# Fitting a minibinder to a DUF86 domain-containing protein

The starting design is a 68-residue minibinder with an opening loop, a short strand and two helices. It has no reliably predicted position on its target, a DUF86 domain-containing protein from the Terrabacteria group. All structures and binding outcomes here are computed, and none has been checked by experiment.

Target sequence: MRRRRYTLFLRDILEAIGRIERFVGDRDFQAFAGDELLMSAVIRQLEIIGEAAKNLPEEVKGRHSQIPWSLMARMRDRLAHGYWTVDPEILWGVIQEELPSLKPRLAEILWWEEQREGNGP

Starting binder: QPPHFQGPPAVLPNYAGLESPEEWEKVIKAMEEDLEEAKKNPFIPKSVIEAMEKNLKEAKEEFEKFKQ

Folding the sequences together gives this model.
Amino acid sequence: MRRRRYTLFLRDILEAIGRIERFVGDRDFQAFAGDELLMSAVIRQLEIIGEAAKNLPEEVKGRHSQIPWSLMARMRDRLAHGYWTVDPEILWGVIQEELPSLKPRLAEILWWEEQREGNGP
Amino acid sequence: QPPHFQGPPAVLPNYAGLESPEEWEKVIKAMEEDLEEAKKNPFIPKSVIEAMEKNLKEAKEEFEKFKQ
Repeated sequence: MRRRRYTLFLRDILEAIGRIERFVGDRDFQAFAGDELLMSAVIRQLEIIGEAAKNLPEEVKGRHSQIPWSLMARMRDRLAHGYWTVDPEILWGVIQEELPSLKPRLAEILWWEEQREGNGP
Repeated sequence: QPPHFQGPPAVLPNYAGLESPEEWEKVIKAMEEDLEEAKKNPFIPKSVIEAMEKNLKEAKEEFEKFKQ
């Protein structure tokens, strides 16, 4: 079996962002914040994003230090821990502004990282 | 109308769940580490940094109230 696992973590992040976008769709904040099932689904995708970021090799993260990898990983750890709570307004801002800004950068990073190895799985 | 950003991460201290000074100090330390990391990253907007600073200040003020 080929051992090209770390680019799969980048793909996982991009796929999870895409799912969040599709789940939220054209809803406004009130529709988002009032839908407990939707909120749970979005939070699960954020956990996936943070876990994937945590699993990326440090050298990969070092090449792309503009991405807040450790903040993403810490977000996941905090979502699983009782000392922290989710603020729907802050989450909404992440979804509406931060994730769309991050997505094209991550897609470019995935392309570069796949080119570096040159030898697919 | 979009809500105002509070900054990354999308989580805040669960003040009711912090029952000892040690738990408070752990959370505040974590918030300080987040702020230091965010300041190093030019991708993160200045407005986000300012929101994180405000949240940290509020957490420290709440800790002072808890210690009373």

Each trial mutates the current lead, the best design so far, and is compared with it. Residues belong to the binder unless identified as the target's.

## The binder's loops, strand and first helix

Trial 1. True or false: aspartate in place of Gly7, phenylalanine in place of Leu18 and tyrosine in place of Asp34 change predicted binding very little. The first two sit in loops and the third in the first helix, all without known target partners.

Result: False; predicted binding deteriorates. The binder's position remains uncertain, so contacts cannot explain the loss.

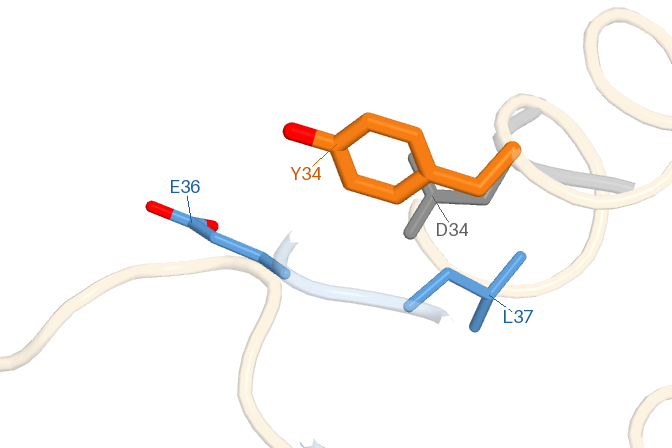
Tyrosine in place of Asp34 near target Glu36 and Leu37, with the old binder overlaid on the new pose; close-ups show old side chains gray, new ones orange and target residues blue. These views use one predicted model apiece and draw its polar contacts as dashes; the text counts only contacts that most of the models share.

Trial 2. What is the net effect of leucine in place of Ala10, in the opening loop, and glycine in place of Ala30, in the first helix? Neither alanine has established contacts.

Result: No net effect is predicted. One side chain grows and another disappears, but no dependable binding arrangement emerges.

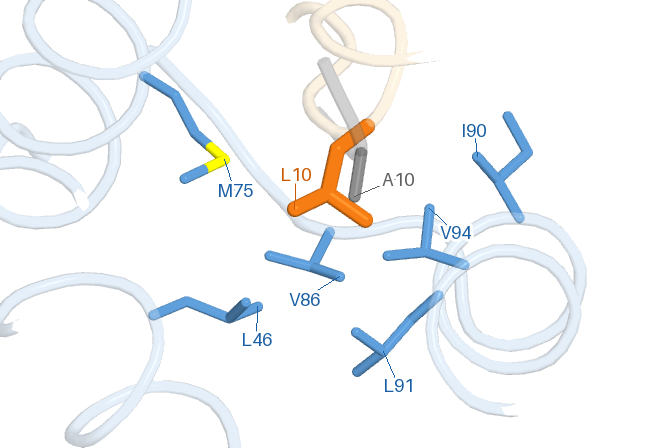
Leucine in place of Ala10, with target Met75, Val86, Ile90 and Leu91.

Trial 3. Does tryptophan in place of Pro13, a strand residue with no assigned partner, improve predicted affinity?

Result: No, predicted affinity drops. The large ring gives the binder no convincing foothold, and the cause of the drop is unclear.

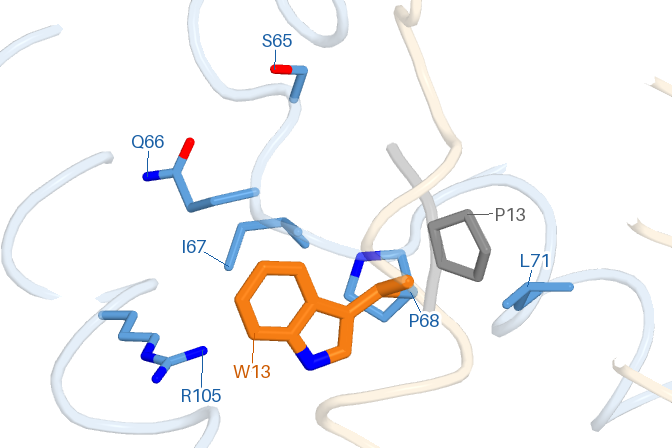
Tryptophan in place of Pro13 near target Gln66, Pro68 and Leu71, with the old binder overlaid on the new pose.

Trial 4. Does the binder lose or gain predicted affinity with tryptophan in place of loop residue Leu18 and, in the first helix, leucine in place of Glu33 and methionine in place of Ala38? Their original contacts are unknown.

Result: It loses predicted affinity. The added hydrophobic bulk leaves its placement unresolved, and no single mutation can be blamed.

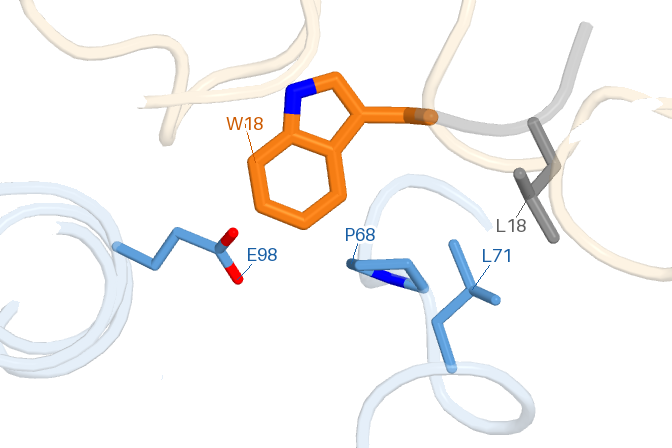
Tryptophan in place of Leu18 near target Pro68, Leu71 and Glu98, with the old binder overlaid on the new pose.

Trial 5. Would lysine in place of Pro13, valine in place of Asn14 and glutamate in place of Lys26 be a step backward? They lie in the strand, the following loop and the first helix, without established partners.

Result: Yes, predicted binding worsens. There is still no trustworthy interface from which to read a reason.

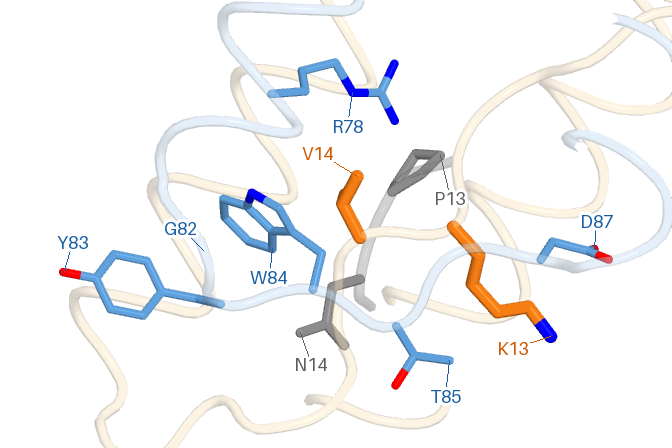
Lysine in place of Pro13 and valine in place of Asn14, with target Tyr83, Trp84 and Thr85.

Trial 6. True or false: alanine in place of strand residue Leu12, with proline in place of Asp34 and valine in place of Ala38 in the first helix, changes predicted binding very little. None has known contacts.

Result: False; predicted binding deteriorates, and placement stays uncertain. Proline lacks the backbone hydrogen that a helix needs, so it may contribute, but it is not tested alone.

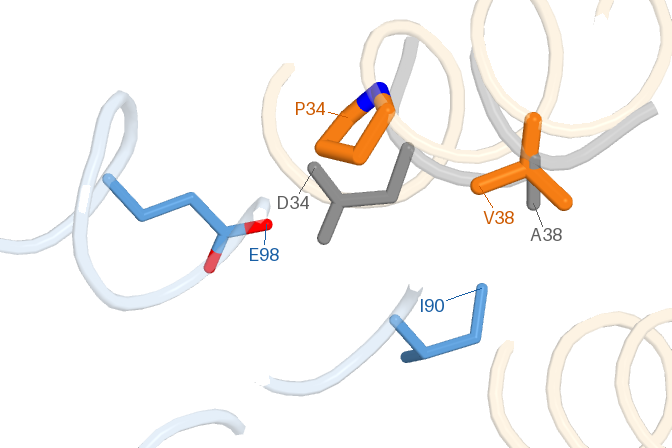
Proline in place of Asp34 and valine in place of Ala38 near target Ile90 and Glu98, with the old binder overlaid on the new pose.

## Around the strand and opening loop

Trial 7. What is the net effect of isoleucine in place of Ala10, just before the strand and without a defined partner?

Result: No net effect is predicted. A larger hydrophobic side chain here is not enough to settle the binder on the target.

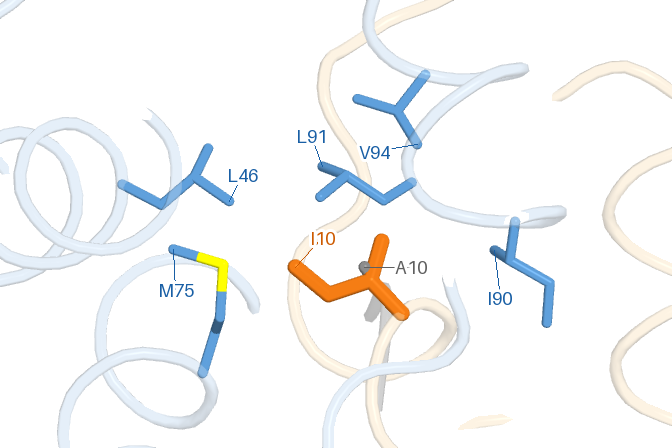
Isoleucine in place of Ala10, with target Met75, Ile90, Leu91 and Val94.

Trial 8. Does leucine in place of Pro9, together with leucine in place of Ala10, improve predicted affinity? Neither loop residue has established contacts.

Result: Yes, predicted affinity improves greatly, and the binder takes up a well-defined position. Leu10 nestles among target Met75, Leu79, Val86, Ile90 and Leu91, while its backbone hydrogen-bonds to that of target Asp87. Leu9 only grazes target Ile90.

Leucine suits this hydrophobic pocket, yet it brought no gain alongside Gly30 in trial 2. Removing the rigid proline may let the loop seat Leu10, although the separate contributions are unknown. Both mutations enter the current lead.

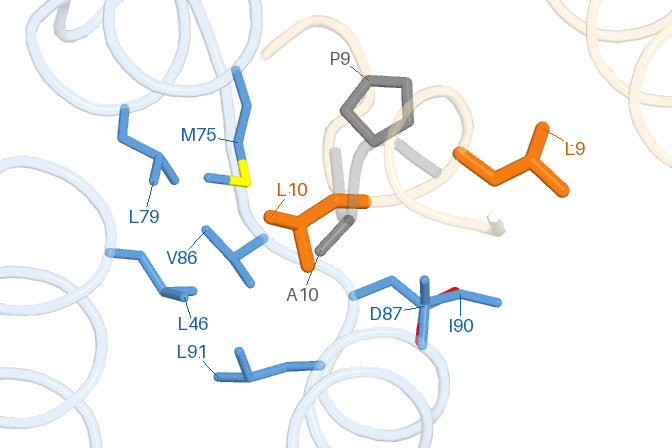
Leucines in place of Pro9 and Ala10, with target Met75, Leu79, Val86, Asp87, Ile90 and Leu91.

Trial 9. Is predicted affinity lost or gained with histidine in place of Val11 and phenylalanine in place of Glu37? In the strand, Val11 rests against target Arg78, Trp84, Thr85 and Val86. In the first helix, Glu37 hydrogen-bonds to target Ser70 and touches target Leu71 and Arg74.

Result: Much predicted affinity is lost, along with the defined binding position. Histidine may be too bulky and polar for valine's place, and phenylalanine cannot make glutamate's hydrogen bond. Either could be responsible.

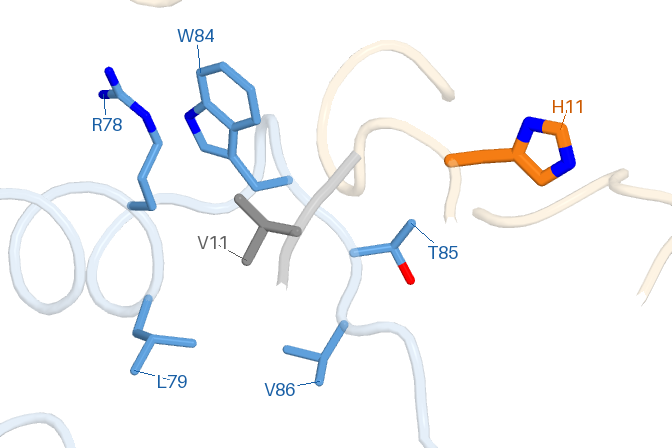
Histidine in place of Val11, overlaid on the earlier pose, with target Arg78, Trp84, Thr85 and Val86.

Trial 10. Would methionine in place of Gly7, a loop residue that only brushes target Glu98, be a step backward?

Result: No, a predicted step forward. Met7 lies against target Met75 and Val94, and its backbone hydrogen-bonds to target Glu98. The flexible, nonpolar side chain probably covers surface that glycine left bare. Although Val11 loses its contact with target Thr85, Met7 joins the current lead.

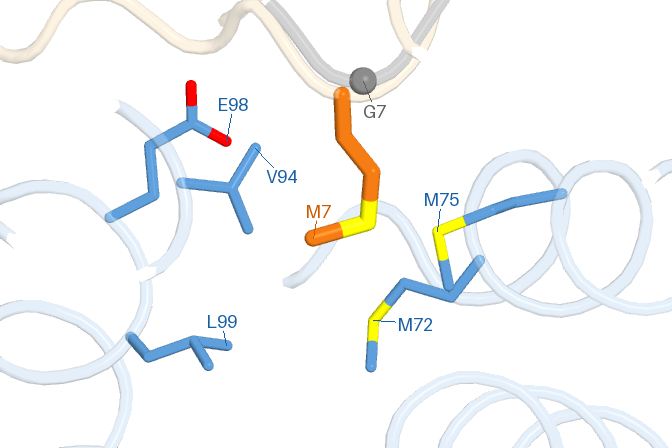
Methionine in place of Gly7, with target Met75, Val94 and Glu98.

Trial 11. True or false: glutamate in place of Phe5, lysine in place of Gln6 and glutamate in place of Ala30 change predicted binding very little. In the loop, Phe5 touches target Pro68, while Gln6 leans on target Glu98 and hydrogen-bonds to it through the backbone. Helical Ala30 meets target Trp84.

Result: False; predicted binding deteriorates sharply, and the binder's position becomes uncertain. Trading an aromatic ring for a charge beside target Pro68 could be costly, but this trial cannot separate the mutations.

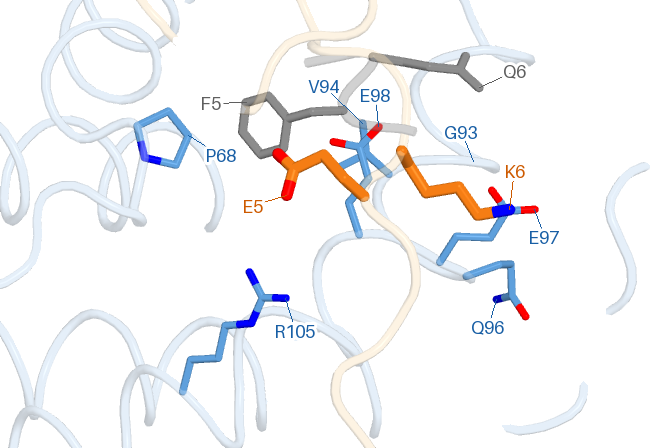
Glutamate in place of Phe5 and lysine in place of Gln6, overlaid on the earlier pose, with target Pro68, Val94 and Glu98.

Trial 12. What is the net effect of lysine in place of Gln6 alone, where the loop meets target Glu98?

Result: No net effect is predicted. Lys6 touches target Ile90 and keeps the backbone hydrogen bond to target Glu98, a bond that needs no particular side chain. Lysine alone therefore does not explain the preceding loss. The current lead keeps Gln6.

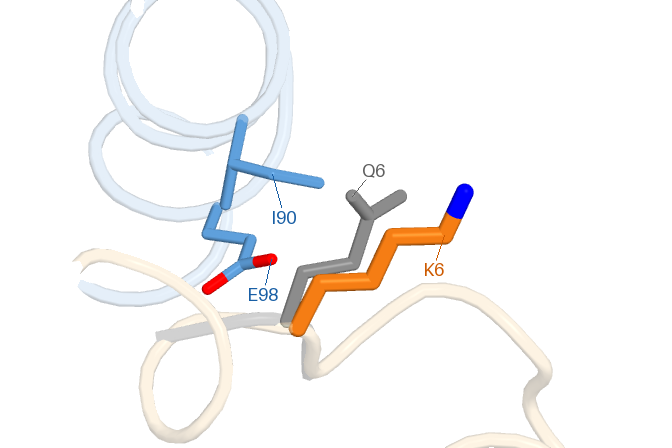
Lysine in place of Gln6, with target Ile90 and Glu98.

Trial 13. Does lysine in place of Leu12 improve predicted affinity? This strand residue pairs with target Thr85 through a backbone hydrogen bond.

Result: No, predicted affinity is steady. The pairing survives, which probably explains the tolerance, though Glu37 loses its contact with target Arg74. The mutation is not adopted here.

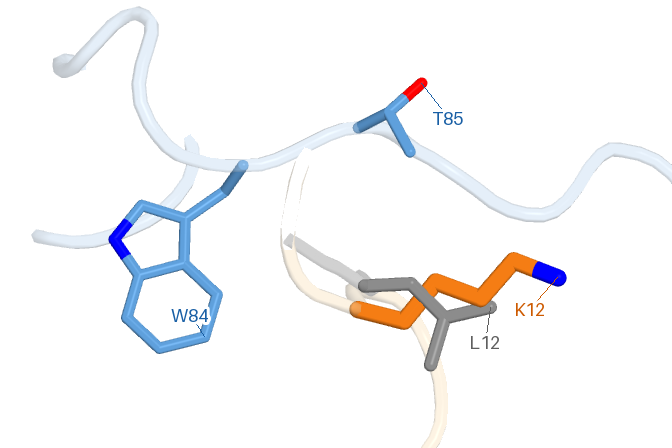
Lysine in place of Leu12, with target Trp84 and Thr85.

Trial 14. Is predicted affinity lost or gained with isoleucine in place of Val11 and glutamate in place of Ala30? Val11 touches target Arg78 and Trp84, and Ala30 touches the same tryptophan.

Result: Predicted affinity is lost. Ile11 additionally reaches target Met75 and Leu79, and Glu30 adds a salt bridge to target Arg78. However, Glu37 loses contact with target Arg74, and Ala38 with target Leu71, suggesting that the first helix shifts.

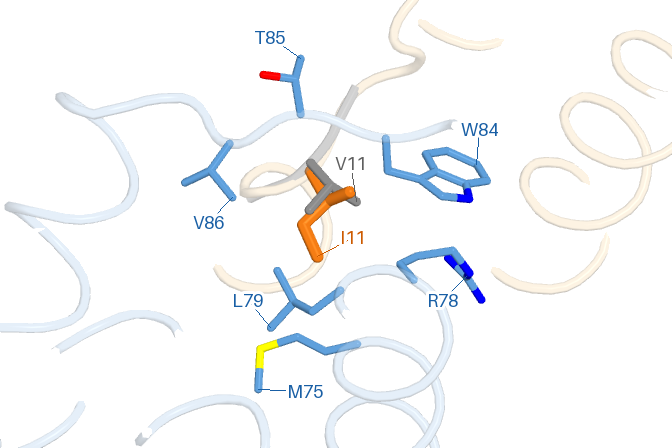
Isoleucine in place of Val11, with target Met75, Arg78, Leu79 and Trp84.

Trial 15. Would isoleucine in place of Val11 alone, beside target Arg78 and Trp84, be a step backward?

Result: Yes, predicted binding worsens. Ile11 makes the same new contacts, and the same helix contacts disappear, so Glu30 is not needed for the loss. A space that fits valine closely would explain this and agree with the histidine trial. Touching more of the target locally can cost contacts elsewhere.

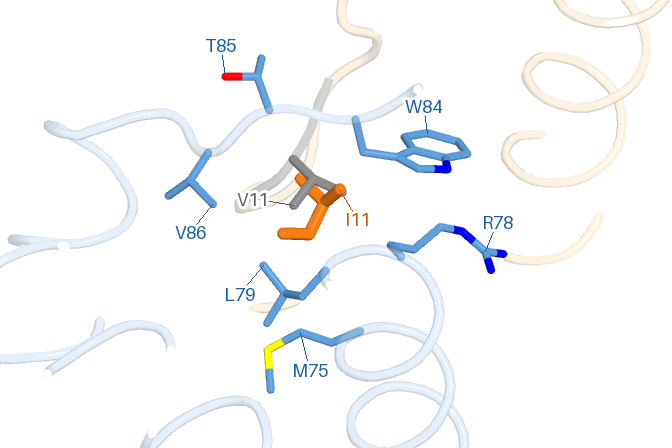
Isoleucine in place of Val11 as a single mutation, with target Met75, Arg78, Leu79 and Trp84.

Trial 16. True or false: leucine in place of Gln6, lysine in place of Leu12 and arginine in place of Asn55 change predicted binding very little. Gln6 meets target Glu98, Leu12 pairs with target Thr85, and Asn55, in the second helix, has no lasting target contact.

Result: False; predicted binding improves. Leu6 rests on target Gly93 and Val94, and Lys12 on target Thr85 and Asp87, both keeping their backbone hydrogen bonds. Arg55 forms a salt bridge with target Asp87. Met7 also gains packing against target Glu98, and Asn14 against target Thr85.

Lys12 alone made no difference, so the hydrophobic cover from Leu6 and the charge pairing of Arg55 are plausible contributors, though neither is isolated. All three mutations enter the current lead.

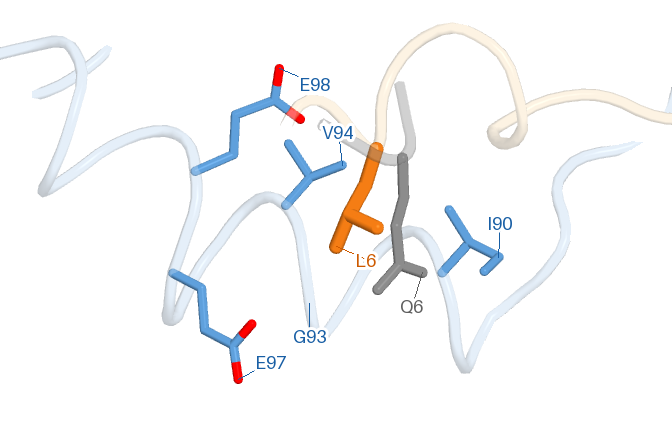
Leucine in place of Gln6, with target Gly93, Val94 and Glu98.

## The face of the first helix

Trial 17. What is the net effect of glutamate in place of Ala30 alone, where the helix touches target Trp84?

Result: No net effect is predicted, and Ala30 stays. Glu30 keeps the tryptophan contact and bridges to target Arg78, perhaps adding little because Asp34 already pairs with that arginine. With Lys6 and Glu30 each tolerated separately, suspicion for trial 11 falls on the loss of Phe5.

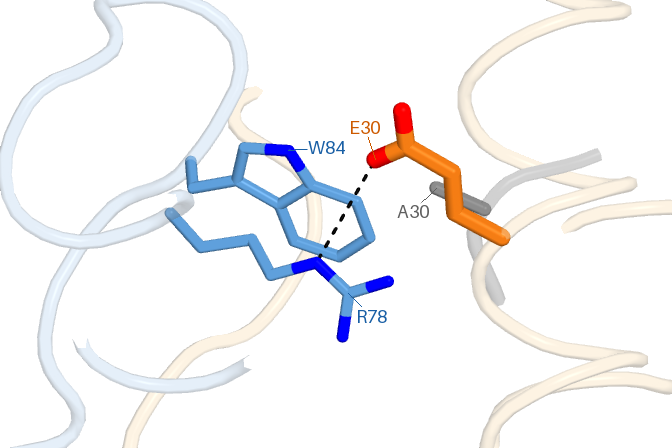
Glutamate in place of Ala30, with target Arg78 and Trp84.

Trial 18. Does lysine in place of Asp34, which forms salt bridges with target Arg74 and Arg78, improve predicted affinity?

Result: No, predicted affinity drops steeply. Lys34 finds no stable partner, probably because its positive charge is repelled by the arginines. The disruption spreads: Glu33 loses its salt bridge to target Arg74, Val11 its packing on target Arg78, and Glu37 its packing on target Ser70.

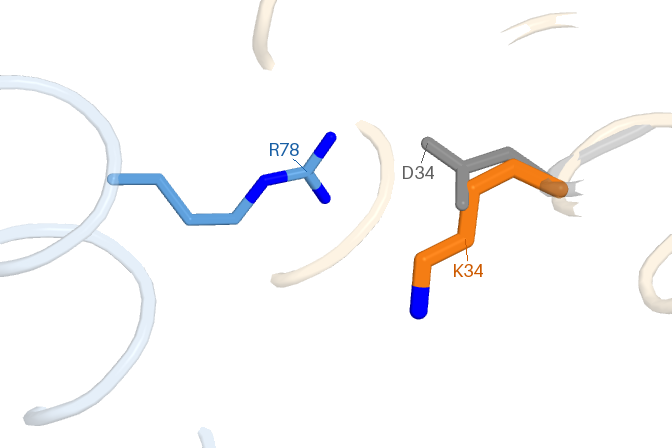
Lysine in place of Asp34 near target Arg78, with the old binder overlaid on the new pose.

Trial 19. Is predicted affinity lost or gained with tryptophan in place of Gln1, tyrosine in place of Glu23 and methionine in place of Val27? At the chain's tip, Gln1 skims target Arg105. In the helix, Glu23 touches target Tyr83, and Val27 touches target Tyr83 and Trp84.

Result: Predicted affinity is lost. Trp1 lies against target Ile67 and Arg105, while Tyr23 and Met27 keep their predecessors' partners. These contacts do not explain the decline.

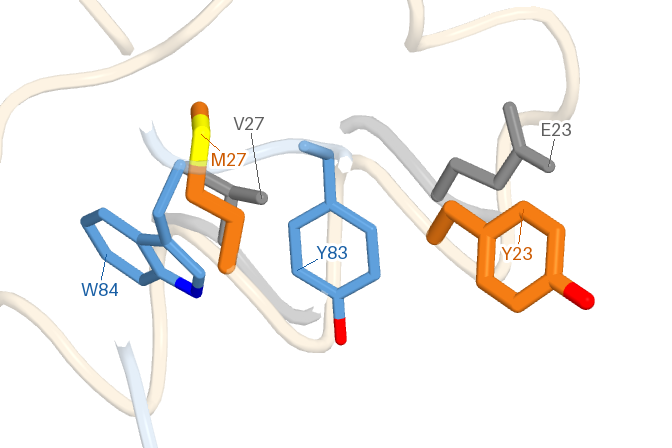
Tyrosine in place of Glu23 and methionine in place of Val27, with target Tyr83 and Trp84.

## The whole interface

The best design comes from trial 16 and carries Leu6, Met7, Leu9, Leu10, Lys12 and Arg55. It has a confidently modelled interface and is predicted to bind far better than the starting design.

Final binder: QPPHFLMPLLVKPNYAGLESPEEWEKVIKAMEEDLEEAKKNPFIPKSVIEAMEKRLKEAKEEFEKFKQ

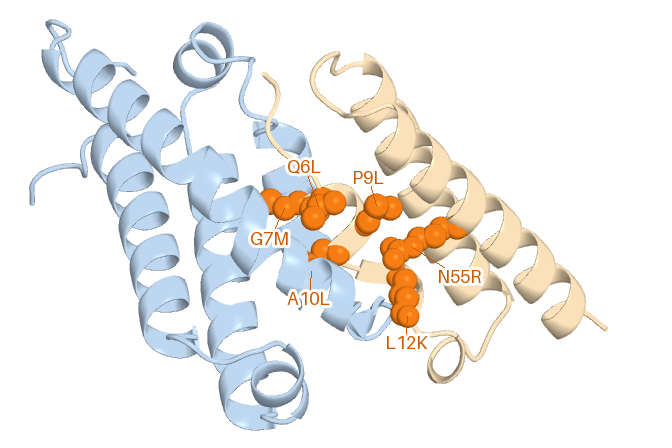
The final complex, with the target pale blue, the binder pale orange and the side chains that differ from the start as orange spheres.

Against this target, the predictions favor a hydrophobic opening loop. Leu10, introduced with Leu9, fills the pocket around target Met75, Leu79 and Leu91. Met7 and Leu6 extend the cover over target Val94, and Phe5 meets target Pro68.

The strand region pairs with the target's backbone, Lys12 with target Thr85 and Asn14 with target Tyr83. Position 12 accepts leucine or lysine, whereas position 11 does best with compact valine among the residues tried. Val27, Ala30 and Met31 supply nonpolar contact with target Trp84.

Around this core, the predictions favor complementary charges: Asp34 and Glu33 facing the target's arginines, and Arg55 facing target Asp87, with Glu37 hydrogen-bonding to target Ser70. They argue against a positive charge at position 34, extra bulk at position 11 and, less certainly, an acidic residue at position 5.